The starting design is an antibody Fv modelled against a nitroreductase from Xanthobacteraceae, where it sits on a largely helical surface. Every structure and binding outcome described here is computed, not measured.

Target: MPDHGKLVPWRFILLEGEGRARAGAALADVLTQVEPDATPRRVEDERNRFLRAPVVVAVVSSAATHVKIPEIEQVLSSAAVVENLLIAATALGYGVTWLTEWPAYEPKARAALGLAEHERIAGFVYIGTATQKLEDRPRPNLDEIVTRF

Starting design: VH: EVQLQESGPSLVKPSQTLSLTCSVTGDSISTGFWSWIRKFPGNKLEYMGYIFLDGSTYYHPSLKSRISITRDTSKNQYYLQLNSVTTEDTATYYCASSPNEVWGAGTTVTVSS VL: DIVLTQSPATLSVTPGDSVSLSCRASQSIGIVLHWYQQKSHESPRLLIKYADMLVSGIPSRFSGSGSGTDFTLSINSVETEDFGMYFCQQLLTDPLTFGGGTKLEIK

Structure prediction before any mutation:
């Protein structure tokens, strides 16, 4: 686990069992407030968002003002935690998907998931049984993403 | 409109099993989660547990050794079984849709010799 | 377990008064708090979801506020039909827990 001078600026919220349904219902109710013209189908899709996997892990950045550690470095460490979780779950033979989408950015959605005002969602990691291998993704063109000093 | 109604015995003897039925109309119990809550004399409420759309359950840790929540989707009913009851299980029992929190009318169960 | 402490235990008011009921959580629960009303011989009725979201069909004289550990249910100009018990519930972590209740009664 990445550690930044023994500062741990991240935490996990484990969504399993009813917690997935409660979190989905909370997001559906927030959606009706922030998007009053959302269709019934869109609201129901949000209610069921976390039911698509038996386990969902919300990786939370708890980055805050610190006397020595810039906030950006704390946020970056939470992204590294998400990647470590993906690698570990894959190594154990699970299927995994990292998503953010609107709940990661809407302040009321974050509060409805129990986040403090300064906290942000680095990602939702959906973990389930891998029944189908994913193909390797196309690689970016190195000339487009590499520059020489 | 979702409606829930509890049914079952009003008197149960100590050491027996309390069995209650919740009948649901206006929604399918195959969606969401469905819970049991009880209210003790003195107005203390306790969330007992739930059954979820895939048949999985959650039980309050203090009840886990003696509680069972089951369902029959063809009848749109779900059930509470509480084994080895004592007088401390005397309460009004509610079924509820969670998290929508529509509650049944409640049924009072007395555990007494 | 998260303990919810409601105060006052009893609140005596005259119809037309405006009142506030308090619910305090033993640890932060964000906004994951519901408010219920239970009148004599009735089942609980959900009033407010997630601290401040008024449930459809509930009169607008009811409102909720707060976050973290301190939450308030407000009733603007109490009507005679409002007397009864009021409970808060946290839904953030298992086991889900309720407050001890506030009795709203006629003065």
């Amino acid at each position: 686990m990445p550690d930044h001078g023994k500062l741990v600026p991240w935490r996990f919220i484990l969504l399993e069992g009813e917690g997935r349904a409660r979190a989905g219902a909370a997001l559906a109710d927030v959606l009706t407030q922030v998007e009053p013209d959302a269709t019934p189908r869109r609201v129901e899709d949000e209610r069921n968002r976390f039911l698509r996997a038996p386990v969902v892990v919300a990786v939370v950045s708890s980055a805050a003002t610190h006397v020595k550690i810039p906030e950006i470095e704390q946020v970056l460490s939470s992204a590294a935690v998400v990647e470590n979780l993906l690698i570990a779950a894959t190594a154990l033979g699970y299927g995994v998907t990292w998503l953010t989408e609107w709940p990661a950015y809407e302040p009321k959605a974050r509060a409805a998931l129990g986040l403090a005002e300064h906290e942000r969602i680095a990602g939702f990691v959906y973990i389930g049984t891998a029944t189908q291998k994913l193909e390797d993704r196309p690689r970016p063109n190195l000339d487009e993403i590499v520059t020489r000093f | 409109e979702v409606q829930l109604q509890e049914s079952g015995p009003s008197l149960v003897k100590p050491s027996q099993t309390l069995s209650l039925t919740c009948s649901v109309t206006g929604d399918s119990i195959s969606t969401g989660f469905w819970s049991w809550i009880r209210k003790f004399p003195g107005n203390k409420l306790e969330y007992m547990g739930y059954i979820f759309l895939d048949g999985s359950t959650y039980y309050h840790p203090s009840l886990k050794s003696r509680i069972s929540i089951t369902r029959d989707t063809s009848k749109n009913q779900y059930y509470l079984q509480l084994n080895s009851v004592t007088t401390e299980d005397t309460a009004t029992y509610y079924c509820a849709s969670s998290p929508n929190e529509v509650w049944g009318a409640g049924t009072t169960v007395t555990v007494s010799s | 377990d998260i303990v919810l402490t409601q105060s006052p235990a009893t609140l005596s008011v005259t119809p037309g008064d405006s009142v506030s009921l308090s619910c305090r959580a033993s640890q932060s629960i964000g906004i994951v708090l519901h408010w219920y009303q239970q009148k004599s011989h009735e089942s609980p009725r959900l009033l407010i979801k997630y601290a401040d979201m008024l449930v459809s069909g509930i009169p607008s004289r009811f409102s909720g506020s707060g976050s973290g550990t301190d939450f308030t249910l407000s009733i603007n100009s109490v009507e005679t039909e409002d007397f009864g018990m009021y409970f808060c519930q946290q839904l953030l972590t298992d086991p889900l827990t309720f407050g001890g209740g506030t009795k709203l009664e006629i003065k």

Numbering is sequential along each chain. Antibody residues are marked heavy or light, and all others belong to the target. Heavy Phe33, Tyr50 and Phe52 gather around Glu18 and Ala21, while light CDR-L3 meets Arg22 and Gly114. Light CDR-L1 lies against Ala111 and Ala112, and light CDR-L2 covers Ala26, Asp29, Val30 and Gln33. Salt bridges join light Lys49 to Asp29, light Asp52 to Lys108, and light Asp94 to Arg22. Each trial modifies the parent, the best design so far.

## Trial 1

Heavy phenylalanine 52 to tryptophan is combined with light glycine 30 to tyrosine. The phenylalanine rests on Ala21 and Leu51, and the glycine grazes Ala111 and Gly114. In simulations of the complex, the variant binds far less favorably than the parent. No reliable pose emerges. Both replacements add bulk, and either could crowd the interface.

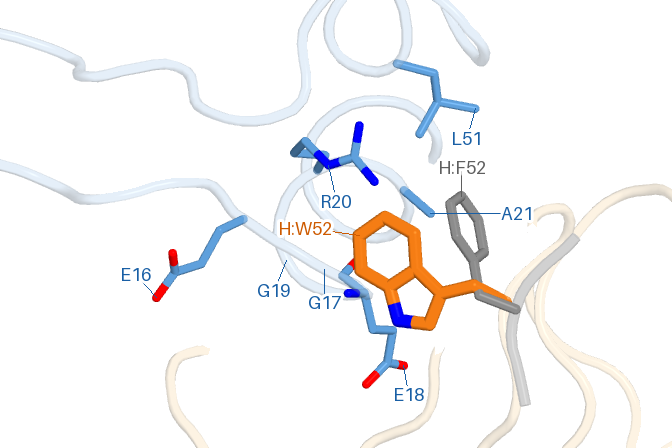
Heavy phenylalanine 52 to tryptophan, overlaid on the parent's pose near Glu18, Ala21 and Leu51, with the old side chain gray, the new one orange and target residues blue. Dashes in these pictures mark polar contacts in a single prediction; the description keeps to bonds found in a majority of the models.

## Trial 2

The replacements are heavy serine 98 to leucine, at a position just reaching Glu18, and light aspartate 52 to glutamate, at the salt bridge with Lys108. Relative to the parent, predicted binding deteriorates sharply, and the model cannot place the antibody with confidence. Glutamate keeps the charge, so its extra length or the leucine's bulk may be responsible.

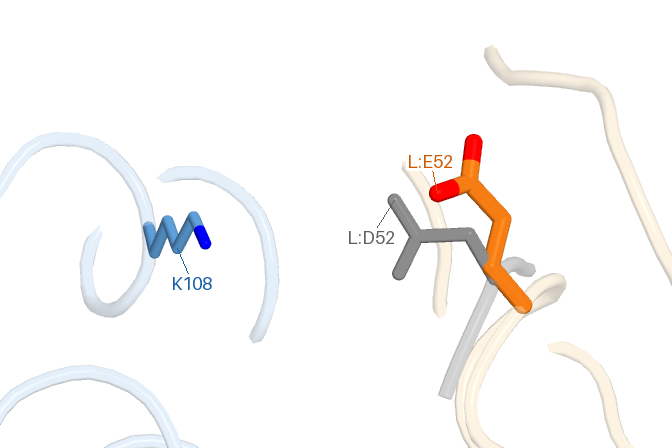
Light aspartate 52 to glutamate, with Lys108.

## Trial 3

Light methionine 53 to tyrosine accompanies light leucine 96 to tyrosine. The methionine lies across Asp29, Val30, Gln33 and Lys108, and the leucine against Arg22. Following these replacements, computed binding is greatly reduced. The pose becomes uncertain, perhaps because a rigid ring fits poorly at one or both aliphatic positions.

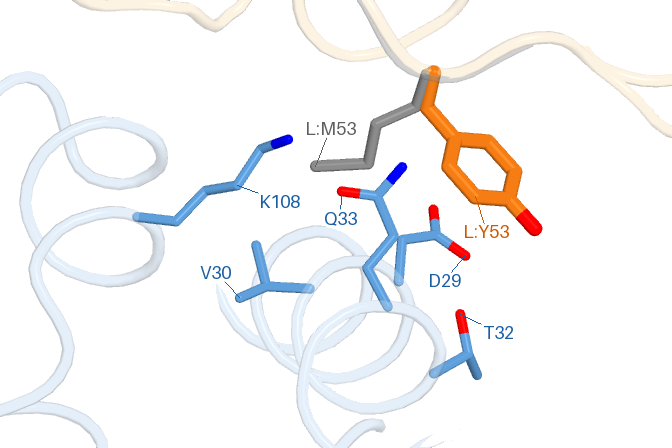
Light methionine 53 to tyrosine, overlaid on the parent's pose near Asp29, Val30, Gln33 and Lys108.

## Trial 4

Light aspartate 52 to valine alters only the partner of Lys108. The variant is predicted to lose much of its affinity and has no dependable pose. Valine cannot form a salt bridge, which suggests that a carboxylate matters here.

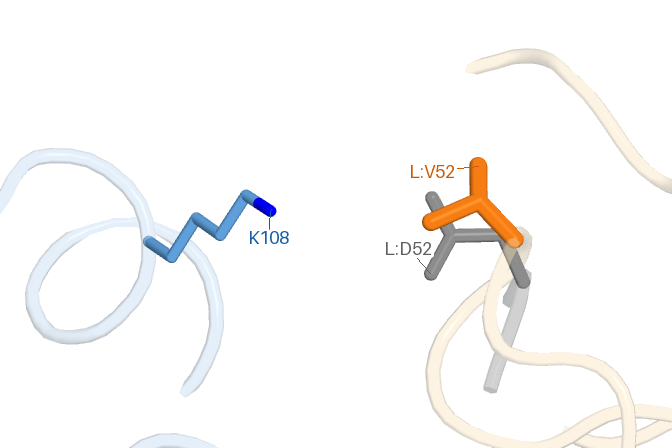
Light aspartate 52 to valine, with Lys108.

## Trial 5

Heavy threonine 31 to serine is paired with light aspartate 94 to leucine. The threonine makes no lasting target contact, while the aspartate pairs with Arg22 but also lies near the like-charged Glu18. Relative to the parent, the replacements make the modelled interaction stronger, and both are carried forward.

The serine remains out of contact, and the leucine only brushes Arg22. Relief of repulsion from Glu18 may outweigh the lost salt bridge, although neither replacement is tested alone.

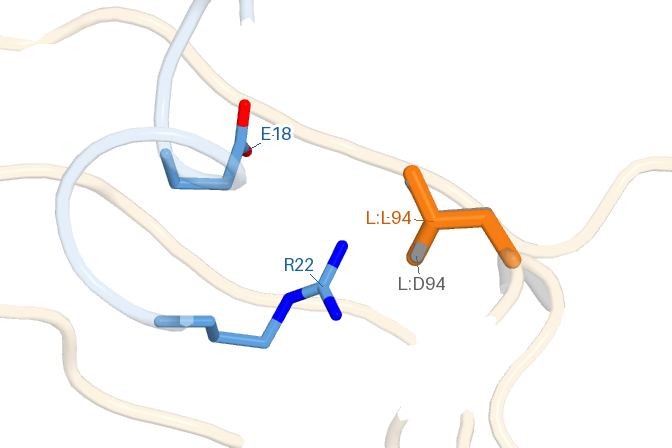
Light aspartate 94 to leucine, with Glu18 and Arg22.

## Trial 6

Light tyrosine 50 to phenylalanine changes a residue that lies against Ala26 and Asp29 and hydrogen-bonds to the Ala26 backbone. In simulations, this variant binds much less favorably than the parent, without a trustworthy pose. Only the hydroxyl is removed, so its polar interaction probably helps seat the ring.

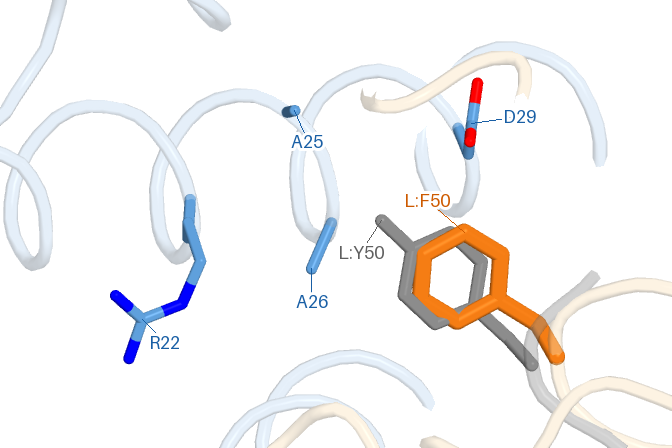
Light tyrosine 50 to phenylalanine, with Arg22, Ala25, Ala26 and Asp29.

## Trial 7

Heavy tyrosine 50 to lysine replaces a CDR-H2 residue that both rests on Glu18 and hydrogen-bonds to it. Predicted binding deteriorates markedly against the parent, and no clear pose is found. Lysine could complement the glutamate's charge, but apparently cannot substitute for the shape and hydroxyl of tyrosine.

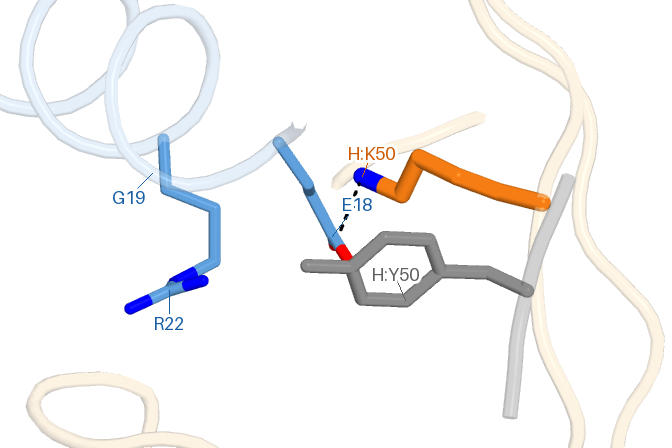
Heavy tyrosine 50 to lysine, with Glu18, Gly19 and Arg22.

## Trial 8

Heavy tyrosine 50 to tryptophan puts a different aromatic residue at the same Glu18 contact. Following this replacement, computed binding is severely reduced, and the antibody's placement is again uncertain. Aromatic character alone seems insufficient, since the indole is larger and positions its hydrogen-bond donor differently.

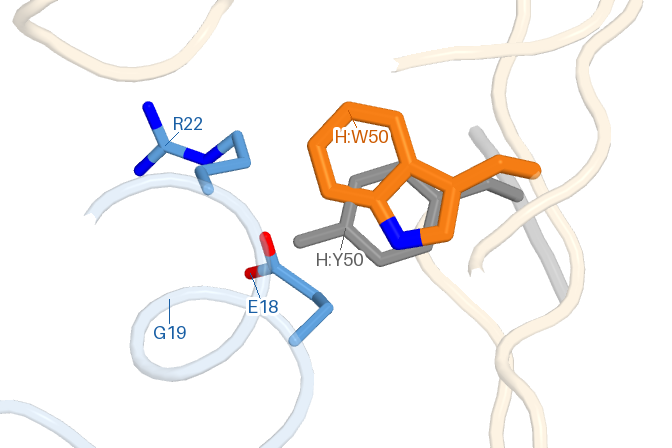
Heavy tyrosine 50 to tryptophan, with Glu18, Gly19 and Arg22.

## Trial 9

Heavy aspartate 54 to serine is made together with light methionine 53 to isoleucine. The aspartate has no persistent target contact, whereas the methionine spans Asp29, Val30, Gln33 and Lys108. The variant suffers a large loss of predicted affinity and yields no reliable pose. The parent's contacts do not establish which replacement is responsible.

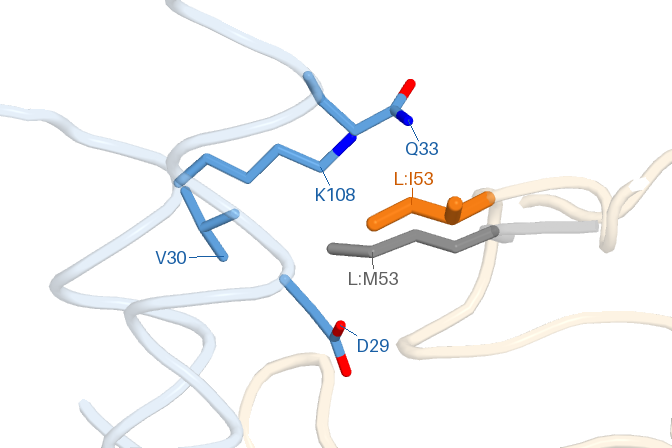
Light methionine 53 to isoleucine, with Asp29, Val30, Gln33 and Lys108.

## Trial 10

Heavy phenylalanine 33 to tryptophan enlarges a CDR-H1 ring that lies on Ala21 and Arg22 in the parent. The replacement makes the predicted interaction stronger and is carried forward.

The tryptophan keeps those contacts, extends to Glu18 and Ala25, and hydrogen-bonds to Glu18. The small alanines probably leave room for the broader ring, whose NH supplies a donor that phenylalanine lacks.

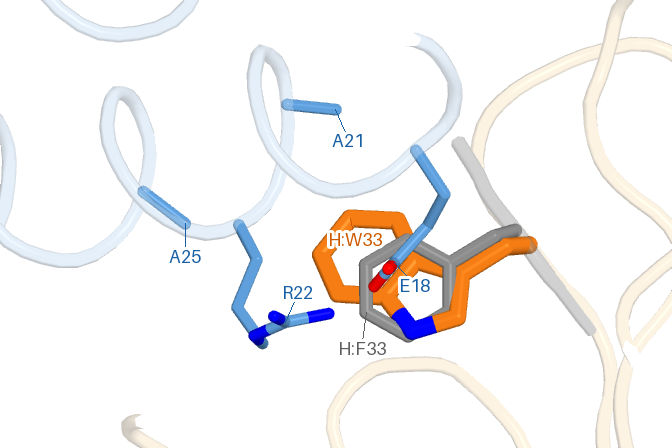
Heavy phenylalanine 33 to tryptophan, with Glu18, Ala21, Arg22 and Ala25.

## Trial 11

Light isoleucine 31 to tryptophan is combined with light lysine 49 to glycine. The isoleucine nestles against Lys108, Ala111 and Ala112, with a backbone hydrogen bond to Ala111, and the framework lysine pairs with Asp29. In simulations, the variant binds far less favorably than the parent, and its pose is unresolved. Crowding by the indole, loss of the salt bridge, or both could account for this.

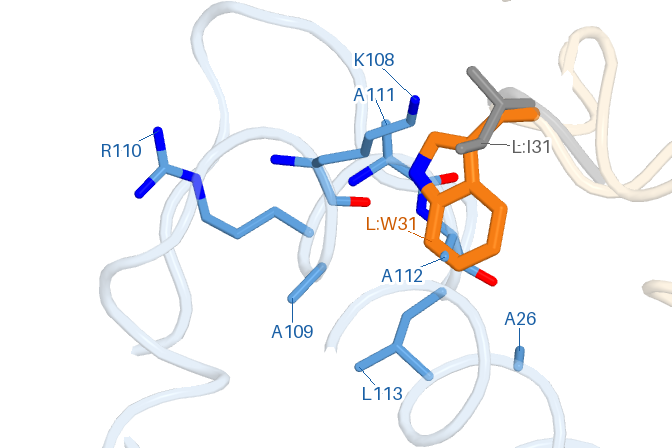
Light isoleucine 31 to tryptophan, overlaid on the parent's pose near Lys108, Ala111 and Ala112.

## Trial 12

Light glycine 30 to tryptophan adds a side chain where CDR-L1 skims Ala111, Gly114 and Leu115. Relative to the parent, modelled binding deteriorates steeply. The antibody adopts a different pose, with the tryptophan against Glu18, Ala21 and Arg22. The original arrangement probably cannot accommodate a large ring here, consistent with the tyrosine variant in trial 1.

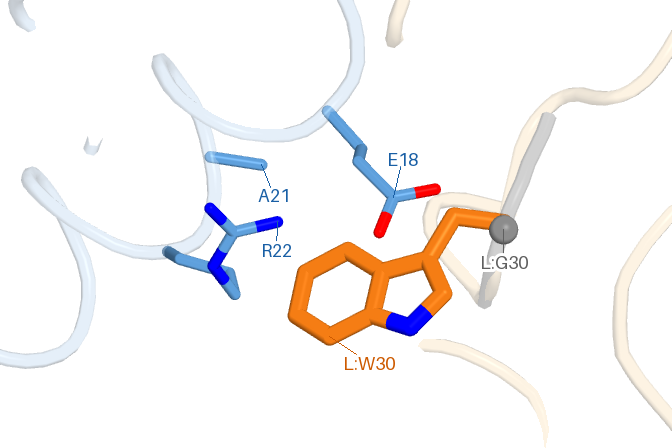
Light glycine 30 to tryptophan, with the parent overlaid on the variant's pose near Glu18, Ala21 and Arg22.

## Trial 13

Heavy proline 99 to asparagine changes a CDR-H3 residue with no sustained target contact. Following this replacement, predicted binding is enhanced, and the variant becomes the parent.

The asparagine makes only glancing contact with Arg22 and Ala25, which hardly explains the gain. Removing proline's backbone constraint may let the loop settle more favorably.

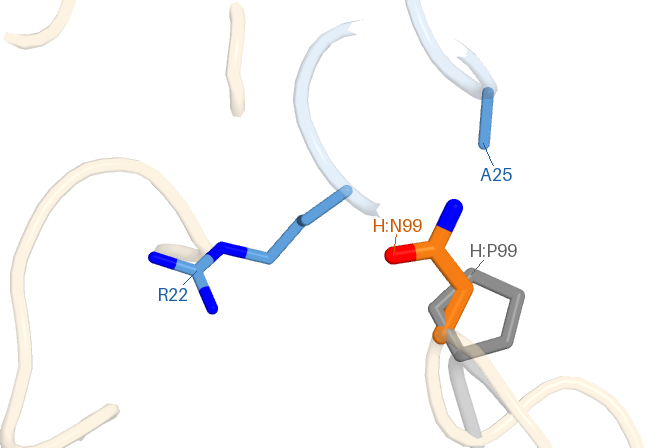
Heavy proline 99 to asparagine, with Arg22 and Ala25.

## Trial 14

Heavy glutamate 101 to aspartate shortens an acidic side chain near the like-charged Asp29. It accompanies light methionine 53 to isoleucine, at the contact with Asp29, Val30, Gln33 and Lys108. The variant roughly keeps its predicted affinity, and the parent is retained.

The new aspartate has no stable target contact. The isoleucine touches only Asp29 and Gln33, while light Lys49 gains packing against Asp29. Reduced repulsion may offset the smaller footprint. Isoleucine is thus tolerated here, unlike in trial 9, where both the parent and the accompanying replacement differ.

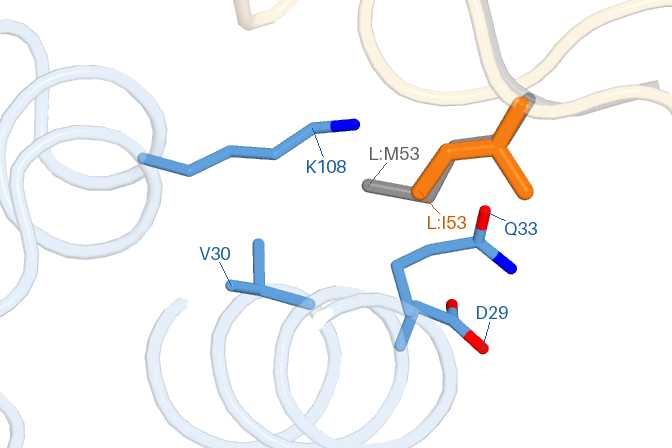
Light methionine 53 to isoleucine, with Asp29, Val30, Gln33 and Lys108.

## Trial 15

Heavy phenylalanine 52 to tyrosine adds a hydroxyl to a ring now resting on Gly17, Glu18 and Ala21. The modelled interaction is neither appreciably stronger nor weaker, so the parent stands.

The tyrosine keeps the same contacts. Elsewhere, heavy Tyr50 gains a hydrogen bond to Glu18 and light Tyr50 loses its bond to the Ala26 backbone. These shifts may cancel, and they suggest that the latter bond does not fully explain trial 6.

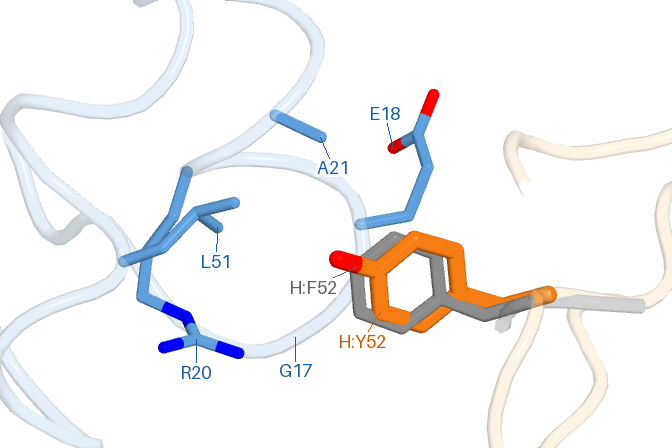
Heavy phenylalanine 52 to tyrosine, with Gly17, Glu18, Ala21 and Leu51.

## Trial 16

Light isoleucine 29 to leucine alters a CDR-L1 residue in marginal contact with Ala111 and Gly114. In simulations, the variant binds about as favorably as the parent and is not adopted. The leucine makes the same faint contacts, so side-chain branching probably matters little here.

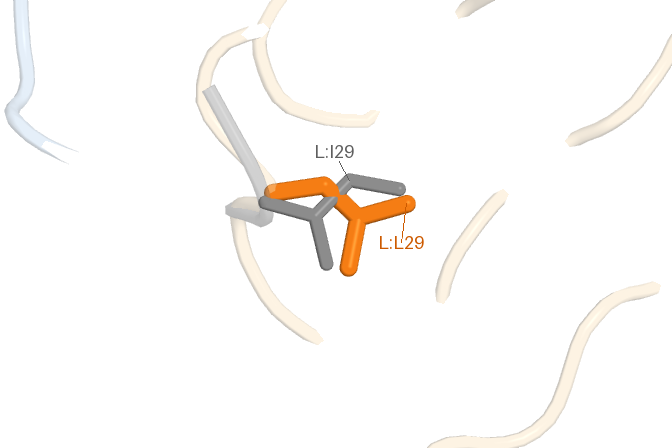
Light isoleucine 29 to leucine, with no target residue near enough to be drawn.

## The final design and what the predictions favor

The best design is the variant from trial 13, carrying heavy Ser31, heavy Trp33, heavy Asn99 and light Leu94. It is predicted to bind far more favorably than the starting design, with a confidently modelled interface.

Final design: VH: EVQLQESGPSLVKPSQTLSLTCSVTGDSISSGWWSWIRKFPGNKLEYMGYIFLDGSTYYHPSLKSRISITRDTSKNQYYLQLNSVTTEDTATYYCASSNNEVWGAGTTVTVSS VL: DIVLTQSPATLSVTPGDSVSLSCRASQSIGIVLHWYQQKSHESPRLLIKYADMLVSGIPSRFSGSGSGTDFTLSINSVETEDFGMYFCQQLLTLPLTFGGGTKLEIK

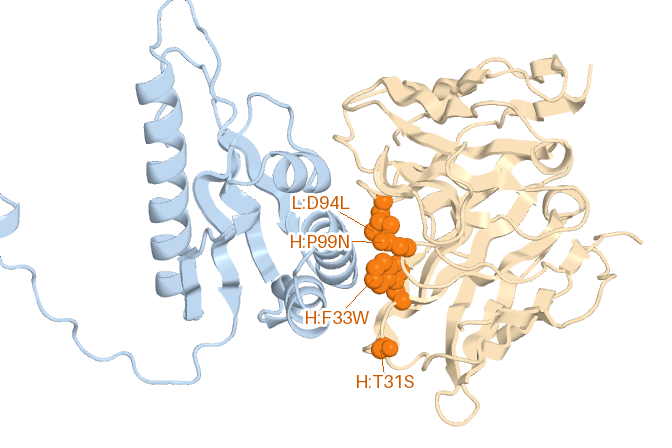
The whole final complex, with the target pale blue, the antibody pale orange and the side chains that differ from the start as orange spheres.

Around Glu18, Ala21 and Arg22, the predictions favor specific aromatic residues: tryptophan at heavy 33, tyrosine at heavy 50, and phenylalanine or tyrosine at heavy 52. They also favor asparagine over proline at heavy 99 and, tentatively, leucine over aspartate at light 94.

Across the rest of the site, they favor tyrosine at light 50 against Ala26 and aspartate at light 52 opposite Lys108. The best model also keeps light Lys49 paired with Asp29 and aliphatic residues at light 31 and 53, although these positions are varied only in combinations. Backbone hydrogen bonds from light Ile31 to Ala111 and from light Leu91 to Arg22 persist.

The predictions argue against a large ring at light 30, removal of the light Tyr50 hydroxyl or the light Asp52 carboxylate, and lysine or tryptophan at heavy 50.